The site on this bacterial Fido domain-containing protein posed a problem of mixed chemistry. Its helices and neighboring loops presented greasy side chains among glutamines, tyrosines and charged groups, so a binder had to cover nonpolar surface without leaving polar atoms stranded. The binder was a nanobody, numbered here sequentially along its chain, as is the target.

Target: MNYLYPDQVLYIHDQVVAVSGGSLGLRDRSILESAVFRPQSSFGGLDLYPDLFTKAAVLCHSLILNHPFVDANKRAAYETLRVFLQINGRDISAKDGDKFDMLLAVSEKKMTVDQIAAWLEAHTKPLR

Starting nanobody: EVQLVESGGGLVQAGGSLRLSCVASGITSISDLMAWYRQPPGNERDWVATIFLGIPYYADSVKGRFTVSRDNAKNTLYLQMNSLEPEDTATYYCWDSARDIWGQGTLVTVSS

The two are predicted to dock like this:
């Protein structure tokens, strides 16, 4: 299992802003770190999120709801999710409308981690 | 204009090695998130390796055999491919994430 680091997620956010607009700025580094490291959480020596799609869902959910950035949190969360799945051998294949609907639903607290994971499994292809 | 040009492909016997290069022109530096992909004949493009802020990542099928690296002074991304197998036969593409551009590809054929 391959994981991203907080500085990589910050880099992704800054590139998203550069391409599509919005304001730069990190509200709180510890909030970013909490979101980025949450997929690696354990309890009693057991991996709290053992499944790849659940790890990706937790990462996306935490980035959107915790709002570590001043702006572009949803777009940064989606691009971070794409890179995370890529370095773990999966490729997201979703229409722009479907991805926007998912991100909006997450931000409105209408999707659980398990529902996000199911959405991801339905919209990704294996890489070899 | 901005272009990525791959080179170093060719015909090689199984167990052999090749070093691929991806040279960027029309820019001062390649992005901090760069990747290699490959497209086997008649198949979809597969992820091979990523280098992101100096940290390398590899597909399971190439881990331990391939090494991604970069030379910032030459605006070049490398892929060192060792212990090549017939299933490594593909056209290899370089991708720059910041600019979302691909090279035209370099063909690697692994025989026997």
């Amino acid at each position: 299992m391959n994981y991203l680091y907080p500085d990589q997620v910050l880099y992704i956010h800054d590139q998203v802003v550069a391409v599509s607009g919005g304001s730069l700025g990190l509200r709180d580094r510890s909030i970013l770190e909490s979101a980025v490291f949450r997929p690696q959480s354990s309890f009693g020596g057991l991996d709290l999120y053992p499944d790849l799609f659940t790890k990706a869902a937790v990462l996306c959910h935490s980035l959107i709801l915790n709002h570590p950035f001043v702006d572009a949190n949803k777009r940064a969360a989606y691009e971070t999710l794409r890179v995370f799945l890529q370095i773990n051998g999966r490729d997201i294949s979703a229409k722009d409308g479907d991805k926007f609907d998912m991100l909006l639903a997450v931000s409105e607290k209408k999707m659980t981690v398990d529902q996000i994971a199911a959405w991801l499994e339905a919209h990704t292809k294996p890489l070899r | 204009e901005v272009q990525l040009v791959e080179s170093g492909g060719g015909l090689v016997q199984a167990g052999g090695s090749l070093r691929l290069s991806c040279v960027a022109s029309g820019i001062t530096s390649i992005s901090d998130l760069m990747a290699w992909y490959r497209q086997p004949p008649g198949n979809e493009r597969d992820w091979v390796a990523t280098i992101f802020l100096g940290i390398p990542y590899y597909a399971d099928s190439v881990k331990g055999r391939f090494t991604v690296s970069r030379d910032n002074a030459k605006n070049t991304l490398y892929l060192q491919m060792n212990s090549l197998e017939p299933e490594d036969t593909a056209t290899y593409y370089c991708w720059d994430s910041a600019r979302d551009i691909w090279g035209q590809g370099t063909l690697v054929t692994v025989s026997s």

All structures and outcomes below came from prediction, and none was measured in an assay.

At the start, the nanobody's CDR2 met the target through Phe52, Leu53 and Tyr57, while its Thr50 and framework Trp47 rested against target Ile87. Each candidate made one substitution in the template, meaning the best design up to that point.

## Asp32 to Glu

Changing Asp32 to Glu in CDR1 gave a predicted gain. Asp had only grazed target Tyr11, whereas Glu lay against it and hydrogen-bonded to it through the binder's backbone. The extra methylene probably offered the tyrosine more surface while keeping the same charge. This became the template.

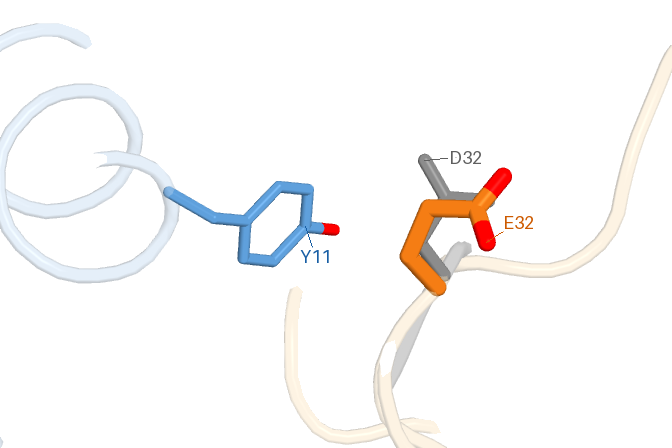
Asp32 to Glu beside Tyr11, with the old side chain gray, the new one orange and target residues blue. Each close-up shows one of several predicted models, with close polar atoms joined by dashes; the text counts only contacts that most of the models share.

## Leu53 to Phe

Leu53 to Phe, in CDR2, was disfavored by the calculation. The ring kept leucine's contacts with target Asp7 and Gln8 and added Tyr11, but binder Tyr57 lost its hydrogen bond to the backbone of target Tyr3. The added bulk may have disturbed the loop, so Leu stayed.

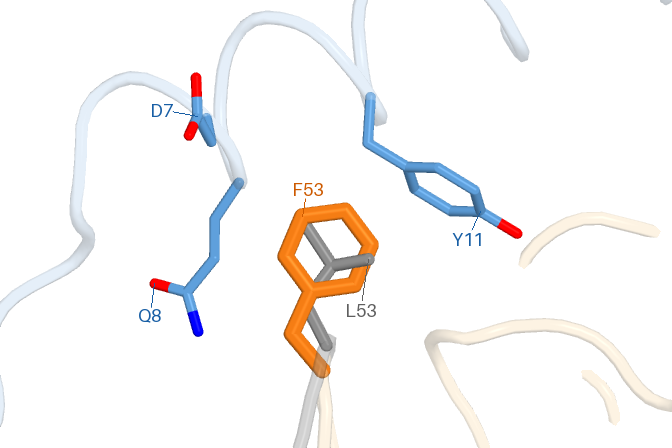
Leu53 to Phe, with target Asp7, Gln8 and Tyr11.

## Tyr57 to Asn

Replacing CDR2's Tyr57 with Asn was predicted to be harmful. Tyrosine had lain against target Asn2 and Ile87 while hydrogen-bonding to Gln8 and the Tyr3 backbone. Asn contacted and hydrogen-bonded to Asn2 alone, apparently too short to span the site. Tyr was retained.

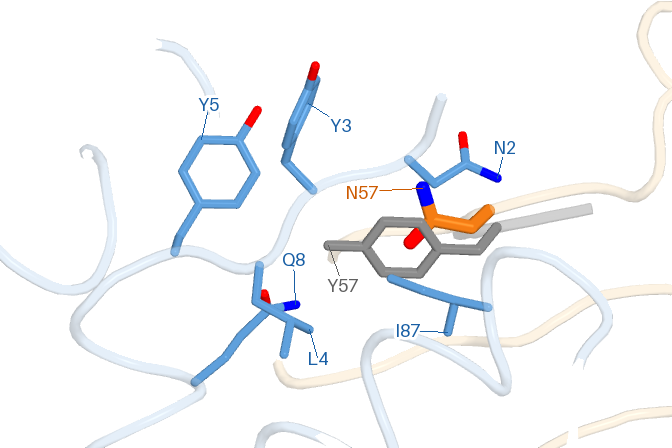
Tyr57 to Asn, with target Asn2, Tyr3, Leu4, Tyr5, Gln8 and Ile87.

## Ala98 to Tyr

Ala98 to Tyr, in CDR3, was predicted to be tolerated, with no real change. The ring turned glancing contacts with target Tyr11 and Gln15 into firm ones. However, binder Glu32 lost its backbone hydrogen bond to Tyr11, and binder Leu53 left target Asp7. These effects may have cancelled, and the template kept Ala.

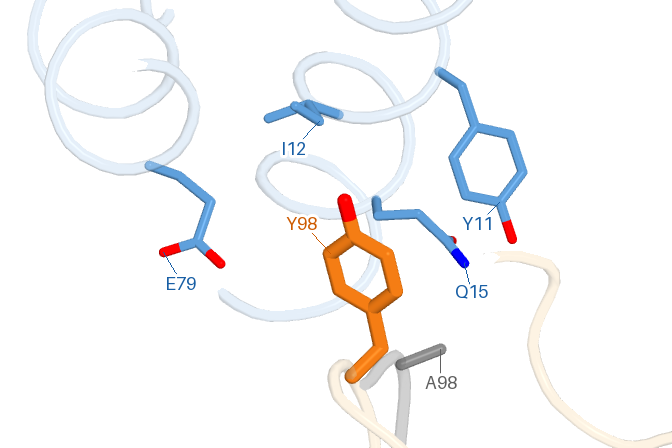
Ala98 to Tyr, with target Tyr11, Ile12, Gln15 and Glu79.

## Ile55 to Thr

The calculation favored Ile55 to Thr in CDR2. Ile had pressed against target Tyr5, while Thr only brushed Tyr5 and Gln8, and binder Leu53 gained a backbone hydrogen bond to Tyr5. A smaller, more polar side chain plausibly let the loop settle better. Thr55 joined Glu32 in the template.

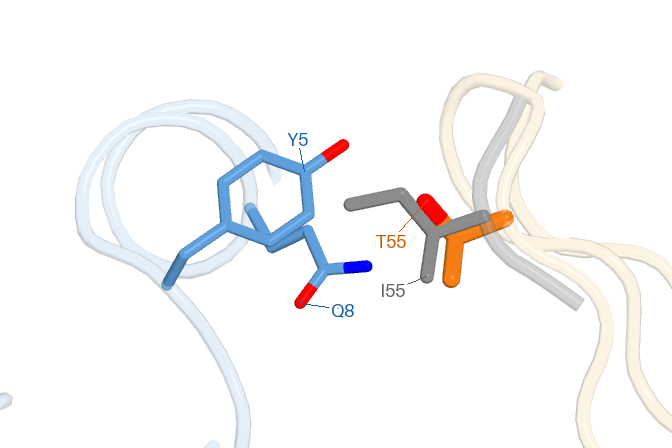
Ile55 to Thr, with target Tyr5 and Gln8.

## Ser31 to Gly

Ser31 to Gly, in CDR1, brought a predicted loss. Serine's faint contact with target Tyr11 disappeared. Elsewhere, binder Trp95 reached target Gln86, but binder Asp46 lost a salt bridge with target Arg128. Glycine may have loosened the loop, though the local contacts explained little. Ser was kept.

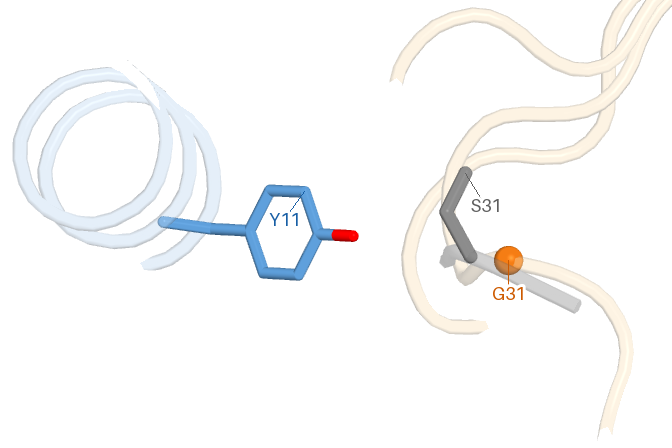
Ser31 to Gly, with target Tyr11.

## Phe52 to Lys

Phe52 to Lys, in CDR2, was predicted to be severely damaging. Phe had nestled among target Leu4, Gln8, Tyr11, Ile12 and Val83, with its backbone hydrogen-bonded to Gln8. With Lys, the complex could not be modelled reliably. Burying a charge in this largely nonpolar patch would likely be costly, and Phe remained.

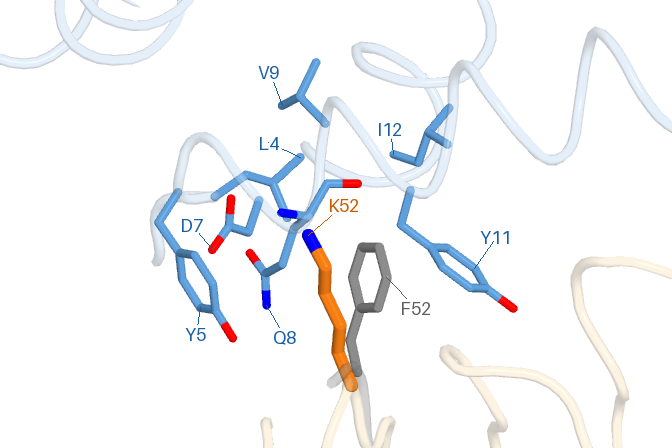
Phe52 to Lys, with the variant laid onto the earlier design's pose near target Leu4, Gln8, Tyr11 and Ile12.

## Tyr57 to Phe

Tyr57 to Phe was disfavored by the calculation. Without the hydroxyl, the hydrogen bonds to target Tyr3 and Gln8 vanished, and the nanobody shifted. The ring moved from target Asn2 and Ile87 to Leu4, Gln8, Ile12 and Val83. Binder Tyr37 gained a hydrogen bond to the target's Gln86 backbone, but binder Glu32 lost Tyr11. The hydroxyl seemed to help hold the original pose, and the template stood.

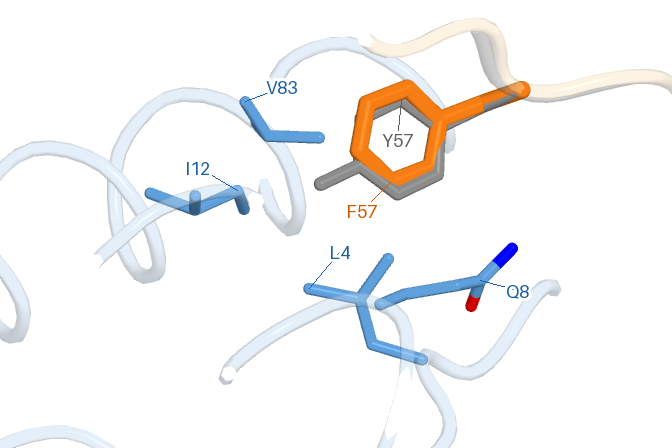
Tyr57 to Phe, with the old binder laid onto the new pose near target Leu4, Gln8, Ile12 and Val83.

## Tyr57 to His

Tyr57 to His produced a large predicted loss and was dropped. No dependable pose emerged, leaving no new contacts to inspect. Histidine is aromatic and can hydrogen-bond, but its shorter reach probably could not link target Tyr3 and Gln8 as tyrosine had.

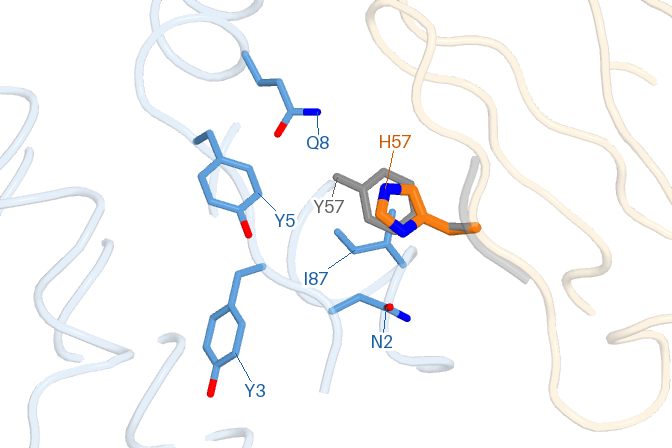
Tyr57 to His, with target Asn2, Tyr3, Tyr5, Gln8 and Ile87.

## Leu53 to Pro

The calculation strongly disfavored Leu53 to Pro. Leu had contacted target Asp7, Gln8 and Tyr11 and made a backbone hydrogen bond to Tyr5, whereas the variant's placement was uncertain. Proline lacks a backbone NH and restricts the chain, which may have distorted CDR2. The template was unchanged.

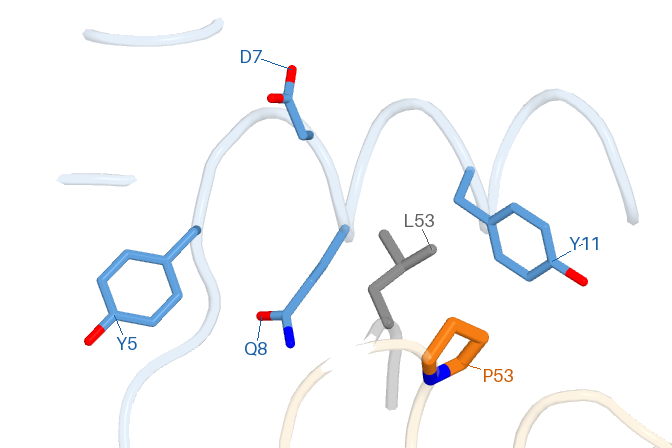
Leu53 to Pro, with target Tyr5, Asp7, Gln8 and Tyr11.

## Thr55 to Leu

Thr55 to Leu was predicted to be very harmful. Leu restored firm contact with target Tyr5, and binder Trp47 reached target Leu127, but binder Leu53 lost its backbone hydrogen bond to Tyr5. Both Ile and Leu had now leaned on Tyr5 and fared worse than Thr, suggesting that greasy bulk here hindered the loop. Thr stayed.

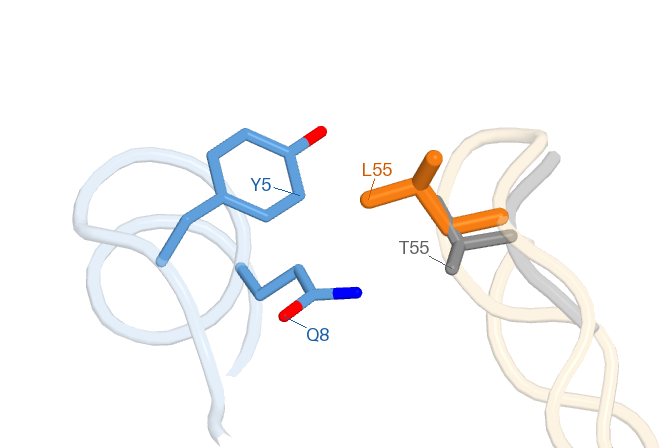
Thr55 to Leu, with target Tyr5 and Gln8.

## Ser97 to Ile

Ser97 to Ile, in CDR3, was predicted to be advantageous. Serine's hydrogen bond to target Arg82 was lost, and Ile merely skimmed target Gln86, but the binder's framework Tyr37 came to rest against Gln86. The benefit may have been indirect, and an exposed hydrogen bond can be worth little when water competes for it. Ile97 entered the template alongside Glu32 and Thr55.

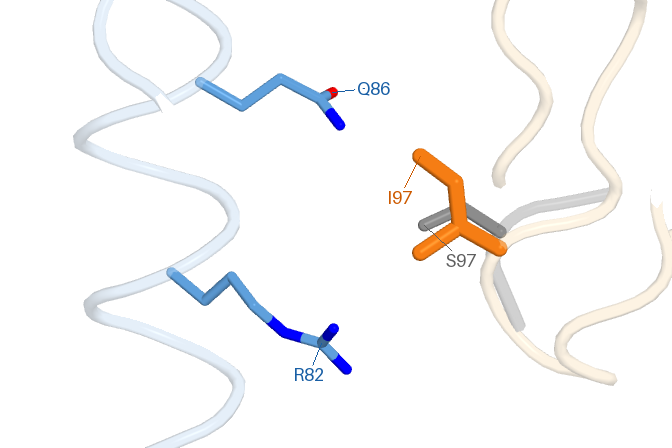
Ser97 to Ile, with target Arg82 and Gln86.

## Leu33 to Val

Shortening CDR1's Leu33 to Val gave a predicted loss. Leu had reached target Val83, while Val managed only a light touch on target Tyr11. It was presumably too short to keep that hydrophobic contact, so Leu was retained.

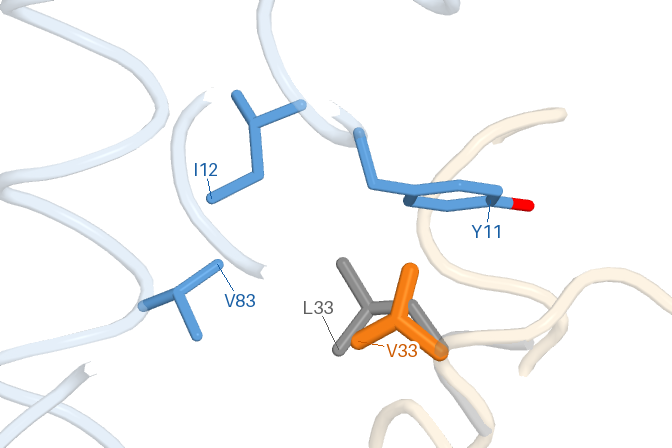
Leu33 to Val, with target Tyr11, Ile12 and Val83.

## Tyr57 to Phe with Ile97 present

On the updated template, Tyr57 to Phe was strongly disfavored by the calculation. The ring stayed against target Asn2 and Ile87 this time, but the hydrogen bonds to Tyr3 and Gln8 were gone. Binder Tyr37 also lost target Gln86 and Asp91, and binder Trp47 lost Gln86. The ring alone appeared insufficient, and Tyr stayed.

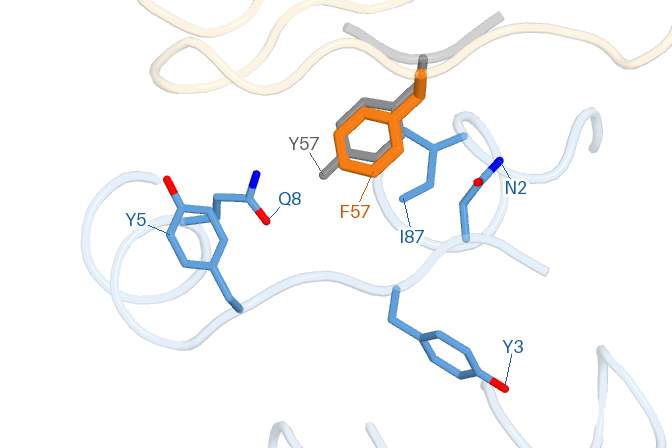
Tyr57 to Phe, with target Asn2, Tyr3, Tyr5, Gln8 and Ile87.

## Tyr57 to Pro

A large predicted loss followed Tyr57 to Pro, which was discarded. The calculation found no convincing way to seat this variant. Proline offered neither the ring that had met target Asn2 and Ile87 nor the hydroxyl, and it may also have strained the backbone.

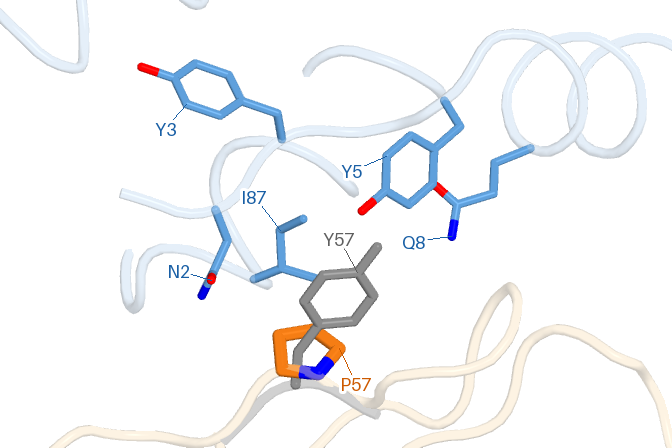
Tyr57 to Pro, with the variant laid onto the earlier design's pose near target Asn2, Tyr3, Gln8 and Ile87.

## Tyr57 to His with Ile97 present

Tyr57 to His was predicted to be highly damaging on this template. His did settle against target Asn2 and Ile87, but made neither of tyrosine's hydrogen bonds. Binder Tyr37 lost target Gln86, and binder Leu53 lost target Asp7. This again suggested a need for a polar group at tyrosine's full reach, and the template stood.

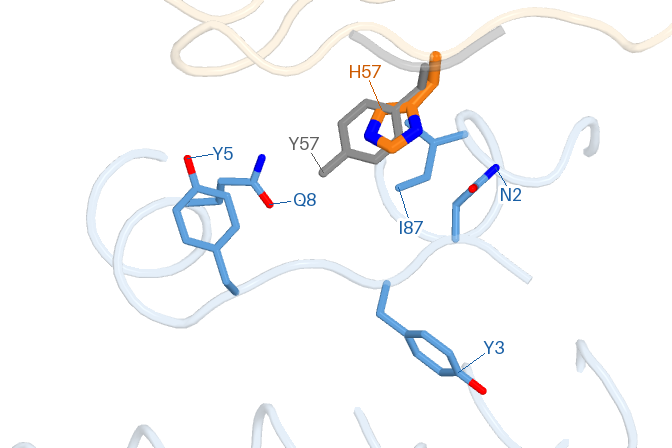
Tyr57 to His, with target Asn2, Tyr3, Tyr5, Gln8 and Ile87.

## Ala35 to Gly

Ala35 to Gly, at the end of CDR1, was predicted to be harmful. Neither residue made lasting contact with the target, yet nearby binder Tyr37 lost its hydrogen bond and packing with target Asp91. The methyl group may have supported this face of the nanobody, so Ala was kept.

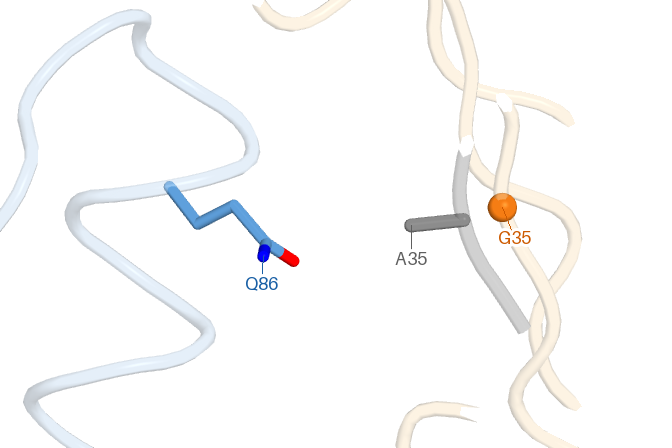
Ala35 to Gly, with target Gln86.

## Phe52 to Lys with Ile97 present

Phe52 to Lys gave a large predicted loss on the updated template and was not adopted. Once more, no reliable complex was modelled. A flexible, charged chain was probably a poor substitute for the ring among target Leu4, Ile12 and Val83.

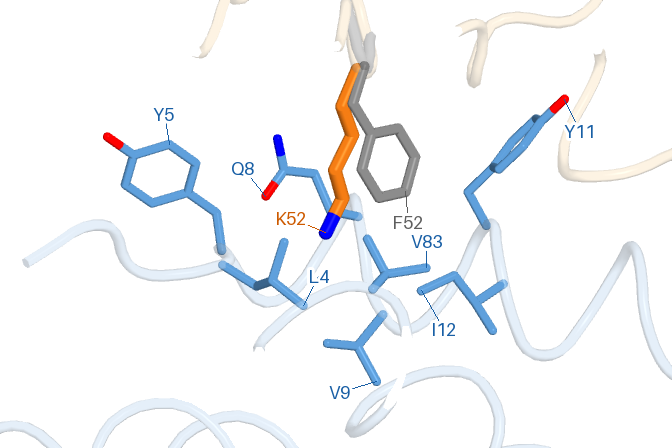
Phe52 to Lys, with the variant laid onto the earlier design's pose near target Leu4, Gln8, Tyr11, Ile12 and Val83.

## Leu53 to Ile

The calculation disfavored Leu53 to Ile. Ile kept target Gln8 and Tyr11 and made a backbone hydrogen bond to Tyr5, which Leu no longer showed in this template. However, it lost target Asp7, and binder Tyr37 lost target Gln86. With Phe and Pro also faring worse, leucine's particular shape seemed to matter, and it stayed.

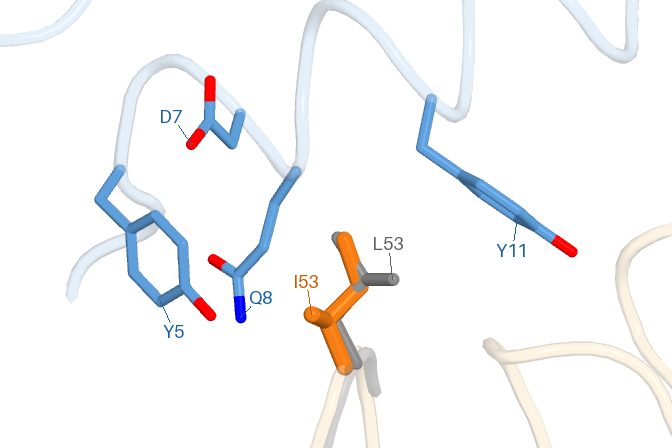
Leu53 to Ile, with target Tyr5, Asp7, Gln8 and Tyr11.

## What the predictions favored

The best design combined Asp32 to Glu, Ile55 to Thr and Ser97 to Ile. It was strongly favored over the starting nanobody, and its interface was predicted with confidence.

Final nanobody: EVQLVESGGGLVQAGGSLRLSCVASGITSISELMAWYRQPPGNERDWVATIFLGTPYYADSVKGRFTVSRDNAKNTLYLQMNSLEPEDTATYYCWDIARDIWGQGTLVTVSS

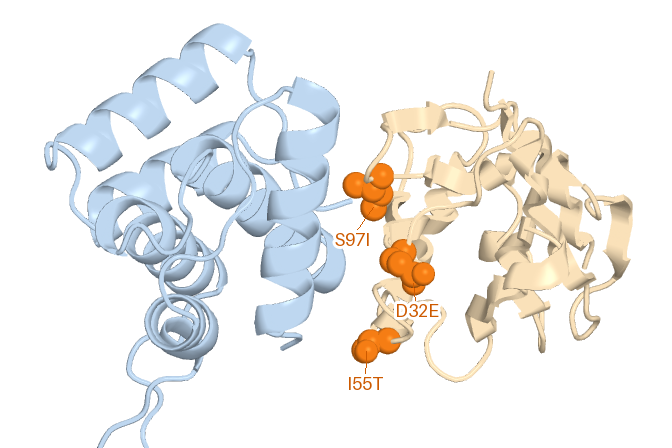
The whole final complex, with the target pale blue, the binder pale orange and side chains that differ from the start as orange spheres.

The predictions favored a binder anchored through CDR2. Position 52 suited a nonpolar ring among target Leu4, Tyr11, Ile12 and Val83. Position 57 called for tyrosine, with its ring against target Asn2 and Ile87 and hydrogen bonds to Gln8 and the Tyr3 backbone. Leucine fitted best at 53, across target Asp7, Gln8 and Tyr11, and small, polar threonine at 55.

Around that core, the calculation preferred Glu32 against target Tyr11, Leu33 reaching target Val83, and Ile over Ser at 97. Binder Tyr37, Trp47 and Thr50 covered the target's Gln86 to Asp91 stretch, although they were never varied themselves.

The predictions argued against lysine at 52, proline at 53 or 57, any tested replacement of Tyr57, greasy bulk at 55, a shorter side chain at 33, and glycine at 31 or 35. Extra contact from a larger side chain, as at 53, 55 and 98, brought no predicted gain when a neighboring hydrogen bond was lost with it.